Charge and packing in a minibinder for a plasmid stabilization protein

A surface that mixes hydrophobic patches with charged and polar groups poses a double problem: a partner must cover the former without stripping water from the latter and leaving them unpaired. The target here, a plasmid stabilization protein from Hymenobacteraceae, presented such a site, made of largely nonpolar strands together with helices and polar loops. All structures and binding outcomes below were computed, and none was measured.

Target sequence: MAKKRIVWTKEARLDFKATLQFYNERDESSDYSRKLANEIFQIIEKLQDNFFLGRQTSDADIRVLVKGTFSIFYEIKEEEILILVIWDTRRNPDELKKYLT

Starting minibinder, 93 residues: MSKETRKKAKKAKKKVKKLKKEVIKEINEALKKGVNPEKTKEIKKEYNRLGRIFAALIEVDPEDSEKYLKGFIAFSKEVRKILKKLIEEHEAQ

The binder's second helix lay against the target's strands, and its third met the target's C-terminal helix. Each step mutated the incumbent, the best design up to that point, and was judged against it. Mutations were carried forward only if predicted affinity rose.

In the first step, E59T, predicted affinity fell. Binder E59, in helix 2, had rested against target T57 and S58 and hydrogen-bonded to both the backbone and side chain of S58. The variant could not be placed reliably, but threonine was probably too short to preserve these bonds.

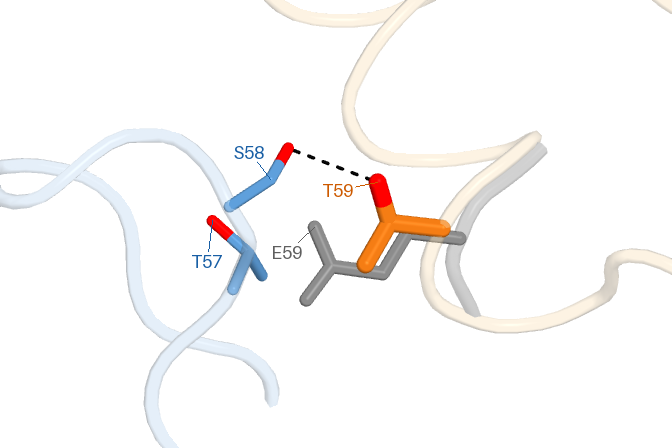
E59T beside target T57 and S58, with the old side chain in gray, the new one in orange and target residues in blue. Dashes in these pictures mark polar contacts in a single prediction; the discussion ignores those that don't recur across predictions.

The helix 3 pair K67L/E78V was predicted to diminish binding sharply. Binder K67 had donated hydrogen bonds to the backbone of target T89 and R91 while lying against P93, whereas binder E78 only grazed target K97 and L100. No dependable complex emerged. A leucine side chain cannot donate such bonds, although the pairing left the blame unassigned.

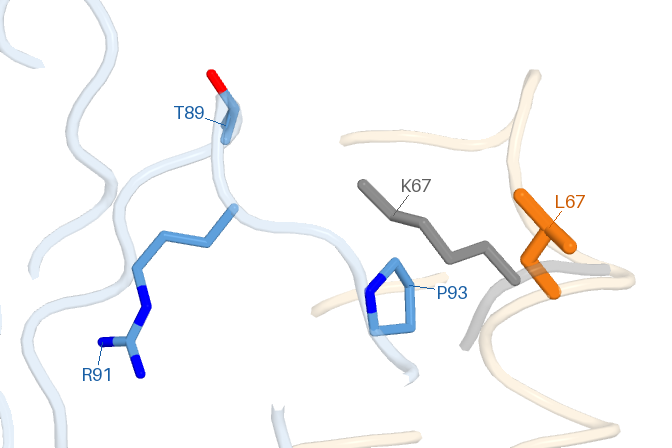
K67L with target T89, R91 and P93.

F54L, in helix 2, left predicted affinity about level. The phenylalanine had covered target P93 and L96, while leucine scarcely reached L96. Binder F75 and E78 gained packing against target L96 and K97, respectively, which may have compensated. The incumbent kept F54.

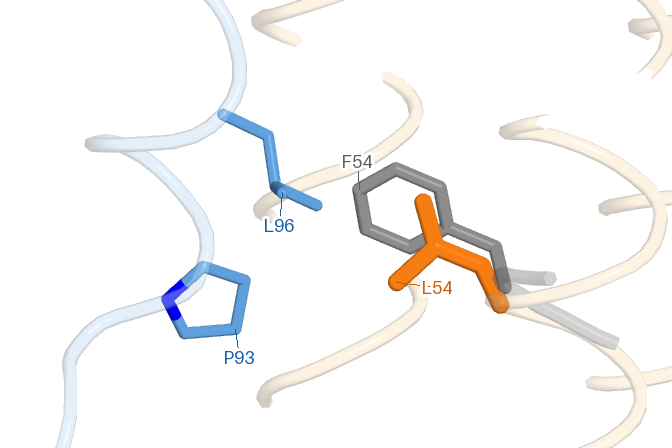
F54L with target P93 and L96.

With F75Y/I82S in helix 3, predicted binding was essentially unchanged. Tyrosine lay against target K97 and L100 just as phenylalanine had, and neither residue at binder position 82 made lasting contact. The added hydroxyl appeared to be tolerated without being useful.

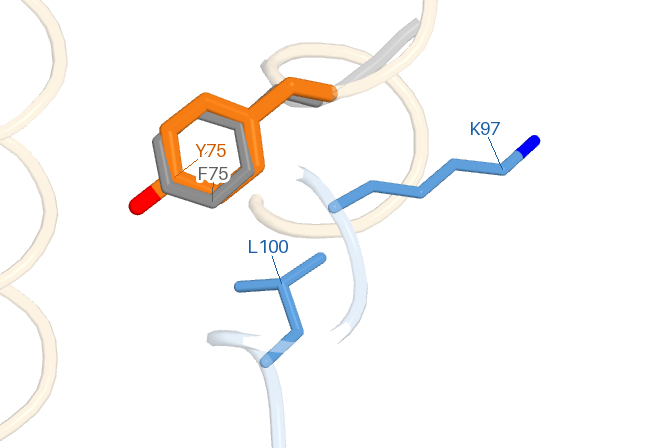
F75Y with target K97 and L100.

The charge reversal R52E lowered predicted affinity. From helix 2, the arginine had formed salt bridges with D59 and D61 in a target loop. The variant's binding geometry was uncertain, but a carboxylate facing this acidic loop would be expected to turn attraction into repulsion.

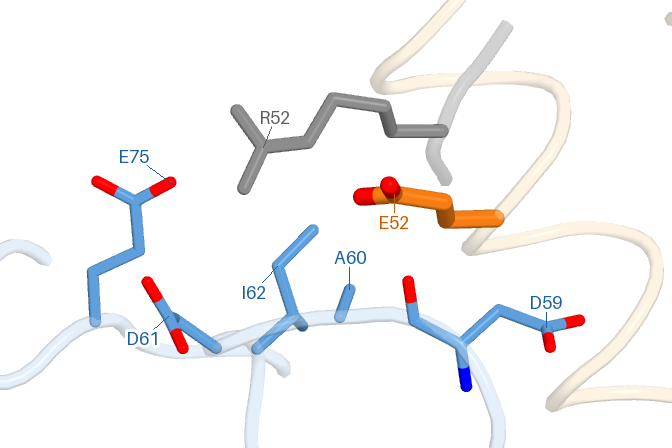
R52E with target D59, D61 and I62.

With R49N/A56G, both in helix 2, predicted affinity fell. Binder R49 had formed a salt bridge with target E11, and binder A56 had sat against target F73. Asparagine lacks the charge, while glycine lacks the methyl group and tends to loosen helices. Either could have mattered, and the modelled complex was too uncertain to interpret.

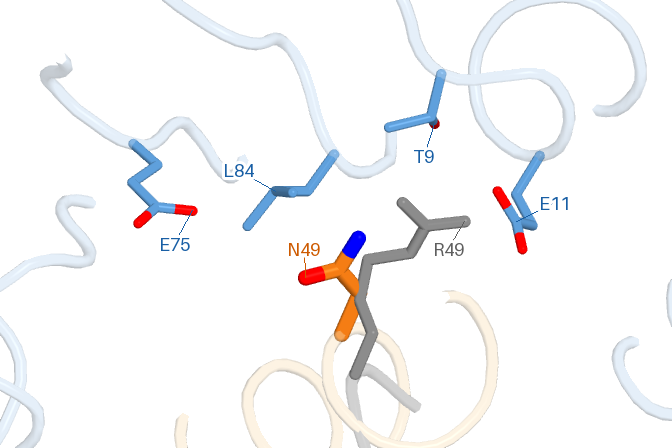
R49N with target T9, E11 and L84.

K67W produced a steep fall in predicted affinity and left no trustworthy placement of the binder. This single mutation showed that position 67 was sensitive in itself. Lysine's slender chain had delivered an ammonium group to the backbone carbonyls of target T89 and R91, a geometry that a bulky, rigid indole presumably could not reproduce.

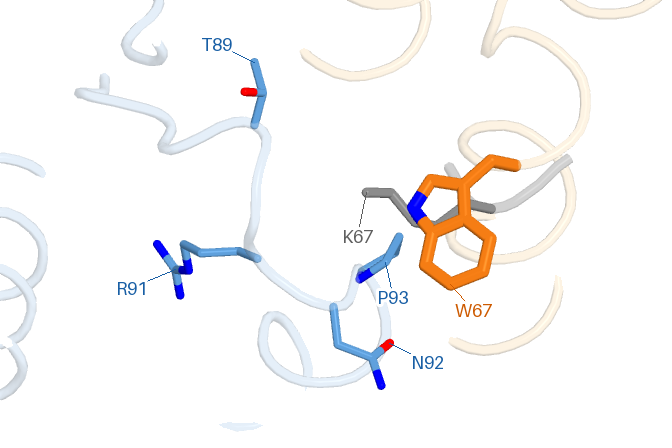
K67W with target T89, R91 and P93.

E46V, in helix 2, was predicted to boost binding. The glutamate had held its negative charge close to target E11, whereas valine packed against that residue. Binder I53 and F75 also gained contact with target L84 and L96, respectively. Exchanging repulsion for packing was the likely benefit, even though binder E42 now approached target E11. This variant became the incumbent.

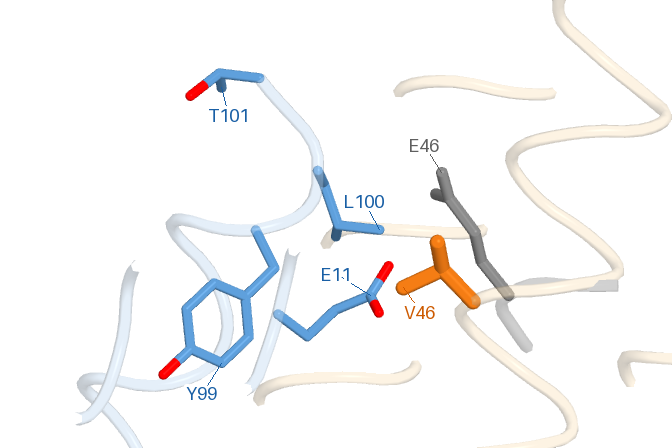
E46V with target E11, Y99 and L100.

On that background, R52L diminished predicted binding. Leucine preserved the packing that arginine made against target I62 but gave up the salt bridges to target D59 and D61. A new contact between binder L50 and target Y99 did not make up the difference. Since a neutral replacement also fared poorly, the positive charge itself seemed valuable.

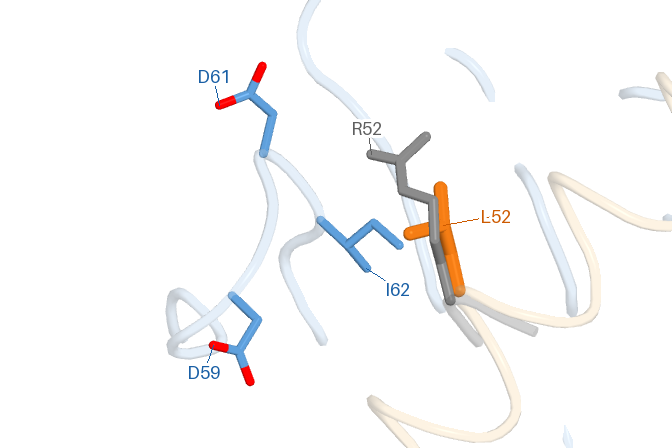
R52L with target D59, D61 and I62.

The next step, K70F in helix 3, made no appreciable difference to predicted affinity. Lysine and phenylalanine alike only brushed target D94, so the ring apparently had little to cover.

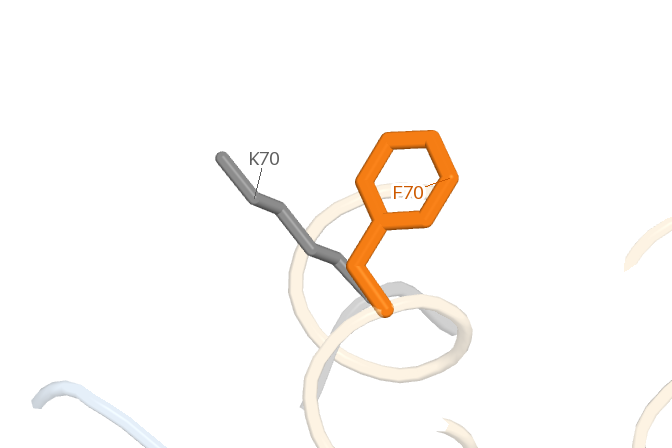
K70F, with no target residue near enough to be drawn.

When K67E was introduced, predicted affinity fell. The hydrogen bonds to the backbone of target T89 and R91 disappeared and contact with P93 became marginal, although binder L50 gained packing against target Y99. A carboxylate cannot donate to carbonyl oxygens, which supported the view that this position needed a well-placed donor.

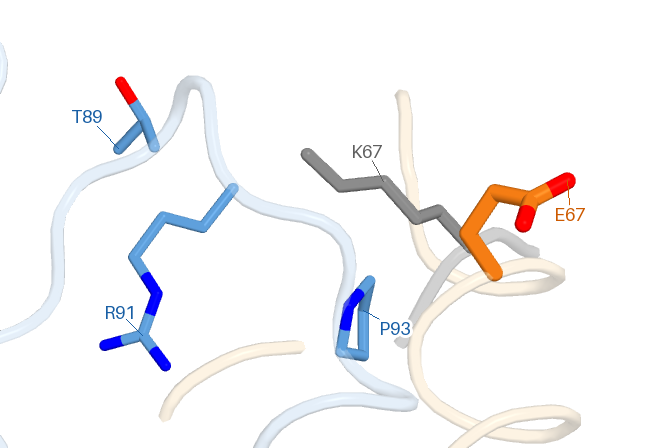
K67E with target T89, R91 and P93.

L57R/E78V was predicted to diminish binding greatly. In helix 2, L57 had nestled against target F73 and W87. Arginine still touched both and added a hydrogen bond to target S71, but binder Y68 lost its hydrogen bond to target W87, and binder V60 and R52 lost their packing on target F73 and I62, respectively. Binder E78 had lain against target K97 and L100 in the incumbent, whereas valine merely skimmed K97. Forcing a charge into the aromatic patch was a plausible cause, though neither mutation was tried alone.

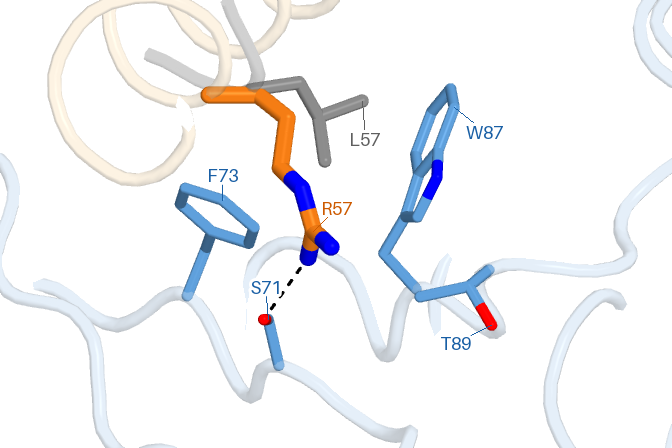
L57R with target S71, F73 and W87.

With L50F in helix 2, predicted affinity held steady. Leucine had hardly reached target L96, while the larger ring packed against both L96 and E11. Binder A56 gained contact with target T57, but binder Y68 lost contact with target P93. These changes may have cancelled, and the incumbent stood.

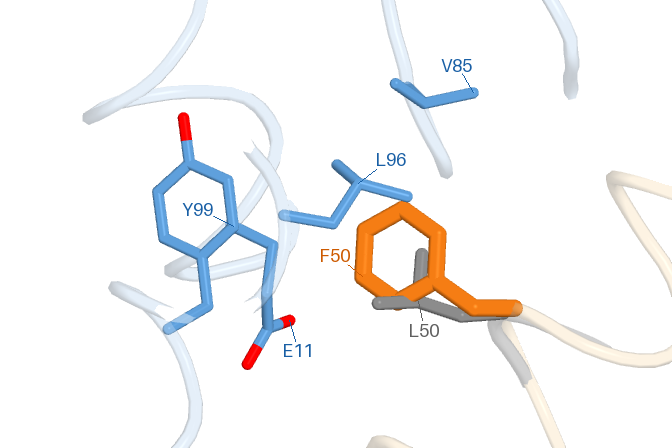
L50F with target E11, L96 and Y99.

E42R, also in helix 2, had little effect on predicted binding. It replaced a like-charge approach to target E11 with a salt bridge, but brought positive charge near target K10. The hydrogen bond from binder Y68 to target W87 was also lost. One repulsion appeared to have been traded for another.

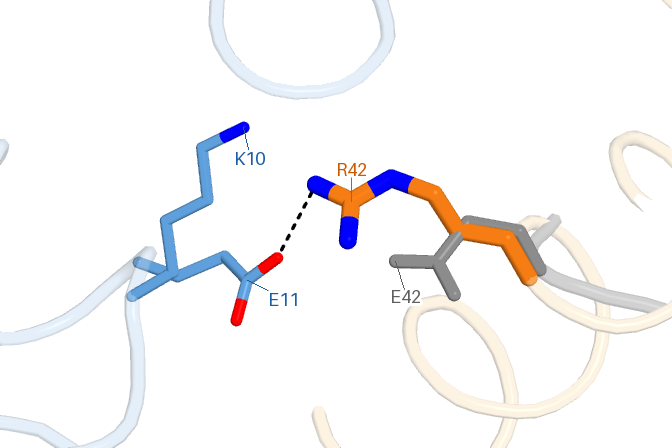
E42R with target K10 and E11.

Combining E59Y/K67N reduced predicted affinity. Tyrosine still lay against target T57 and S58, and asparagine against target P93, but the hydrogen bonds of both original side chains were gone. Binder K13 also lost its bond to target S58, and binder R52 its salt bridge to target D61, while binder A56 gained contact with target T57. The mutations' shares could not be separated, but packing seemed a poor substitute for these polar interactions.

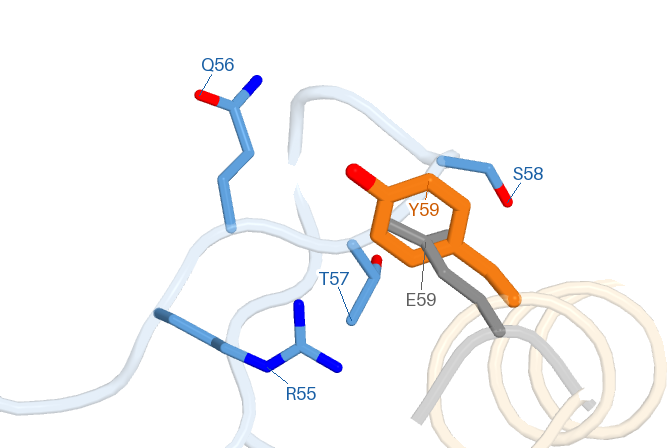
E59Y with target T57 and S58.

R52H was predicted to diminish binding. Histidine hydrogen-bonded to target D59 and lay against it and I62, but neither of arginine's salt bridges survived. Binder V60 also lost its packing on target F73, and binder Y68 its hydrogen bond to target W87. Shorter and mostly uncharged, histidine probably lacked what glutamate and leucine had also lacked, a positive charge able to reach both aspartates.

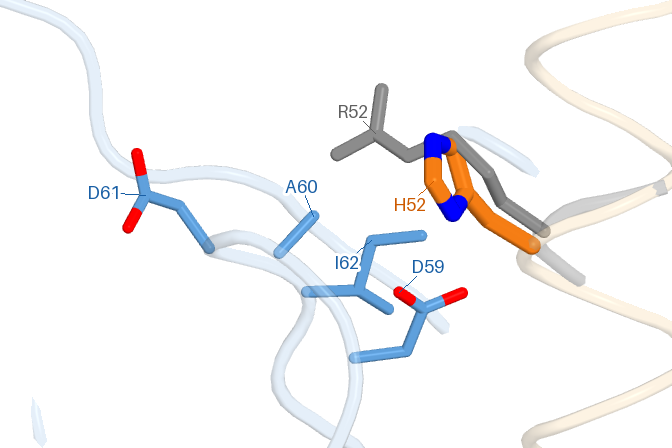
R52H with target D59, D61 and I62.

With D61Y, in the binder loop between helices 2 and 3, predicted affinity rose. The aspartate had made only glancing contact with target T89. Tyrosine packed against T89 and target S71 and hydrogen-bonded to the serine. Its ring and polar tip probably suited this polar edge of the target's strands, extending the interface without disturbing it. The incumbent now carried E46V/D61Y.

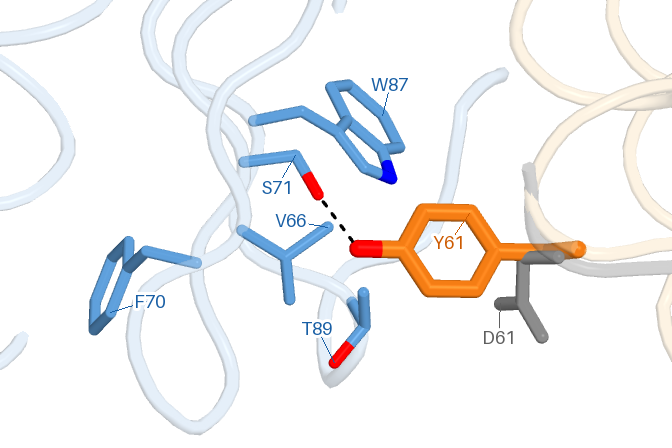
D61Y with target S71, W87 and T89.

L50F/V79A brought a large rise in predicted affinity and became the incumbent. Binder L50 had made no lasting contact on this background, whereas phenylalanine packed against target E11, L96 and Y99. In helix 3, alanine touched target L100 as valine had. The smaller side chain may have let the target's C-terminal helix settle against the ring. However, L50F alone had been neutral before D61Y was present, and V79A was never tried alone, so neither mutation could take the credit.

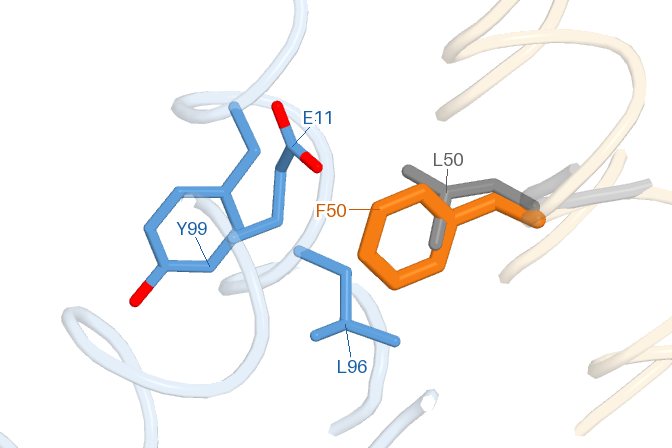
L50F with target E11, L96 and Y99.

The best design overall carried E46V/L50F/D61Y/V79A. Its interface was modelled with confidence, and its predicted affinity stood far above that of the start.

Final minibinder: MSKETRKKAKKAKKKVKKLKKEVIKEINEALKKGVNPEKTKEIKKVYNRFGRIFAALIEVYPEDSEKYLKGFIAFSKEARKILKKLIEEHEAQ

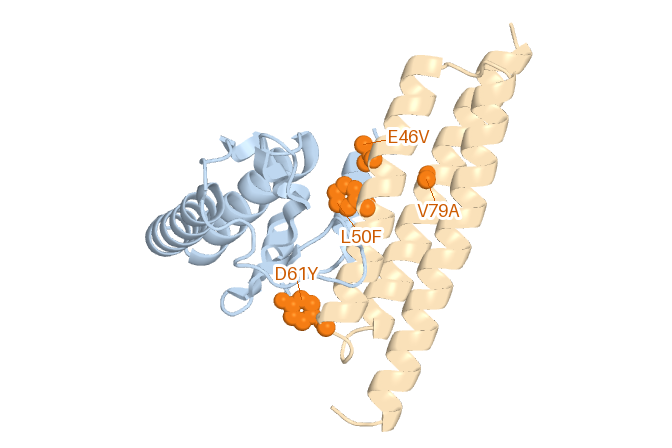
The final complex, with the target in pale blue, the binder in pale orange and the side chains that differ from the start as orange spheres.

The predictions favored a nonpolar center ringed by well-placed polar groups. Binder I53, A56, L57 and V60 covered the target's strands around F73, V85 and W87, with binder Y68 hydrogen-bonded to the tryptophan. Around them, the preferred binder residues were arginine at 52 for target D59 and D61, glutamate at 59 for target S58, and lysine at 67 for the target backbone near T89. Binder R49 paired with target E11, although its contribution was never isolated.

At the edges, the predictions favored a small hydrophobic residue at binder position 46, tyrosine at 61, and phenylalanine at 50 together with alanine at 79. Binder positions 42, 54, 70 and 75 tolerated the replacements tried. The computed results argued against an acid at binder position 46 or 52, against giving up the salt bridges and backbone hydrogen bonds for packing alone, and, less certainly, against placing a charge in the target's aromatic patch.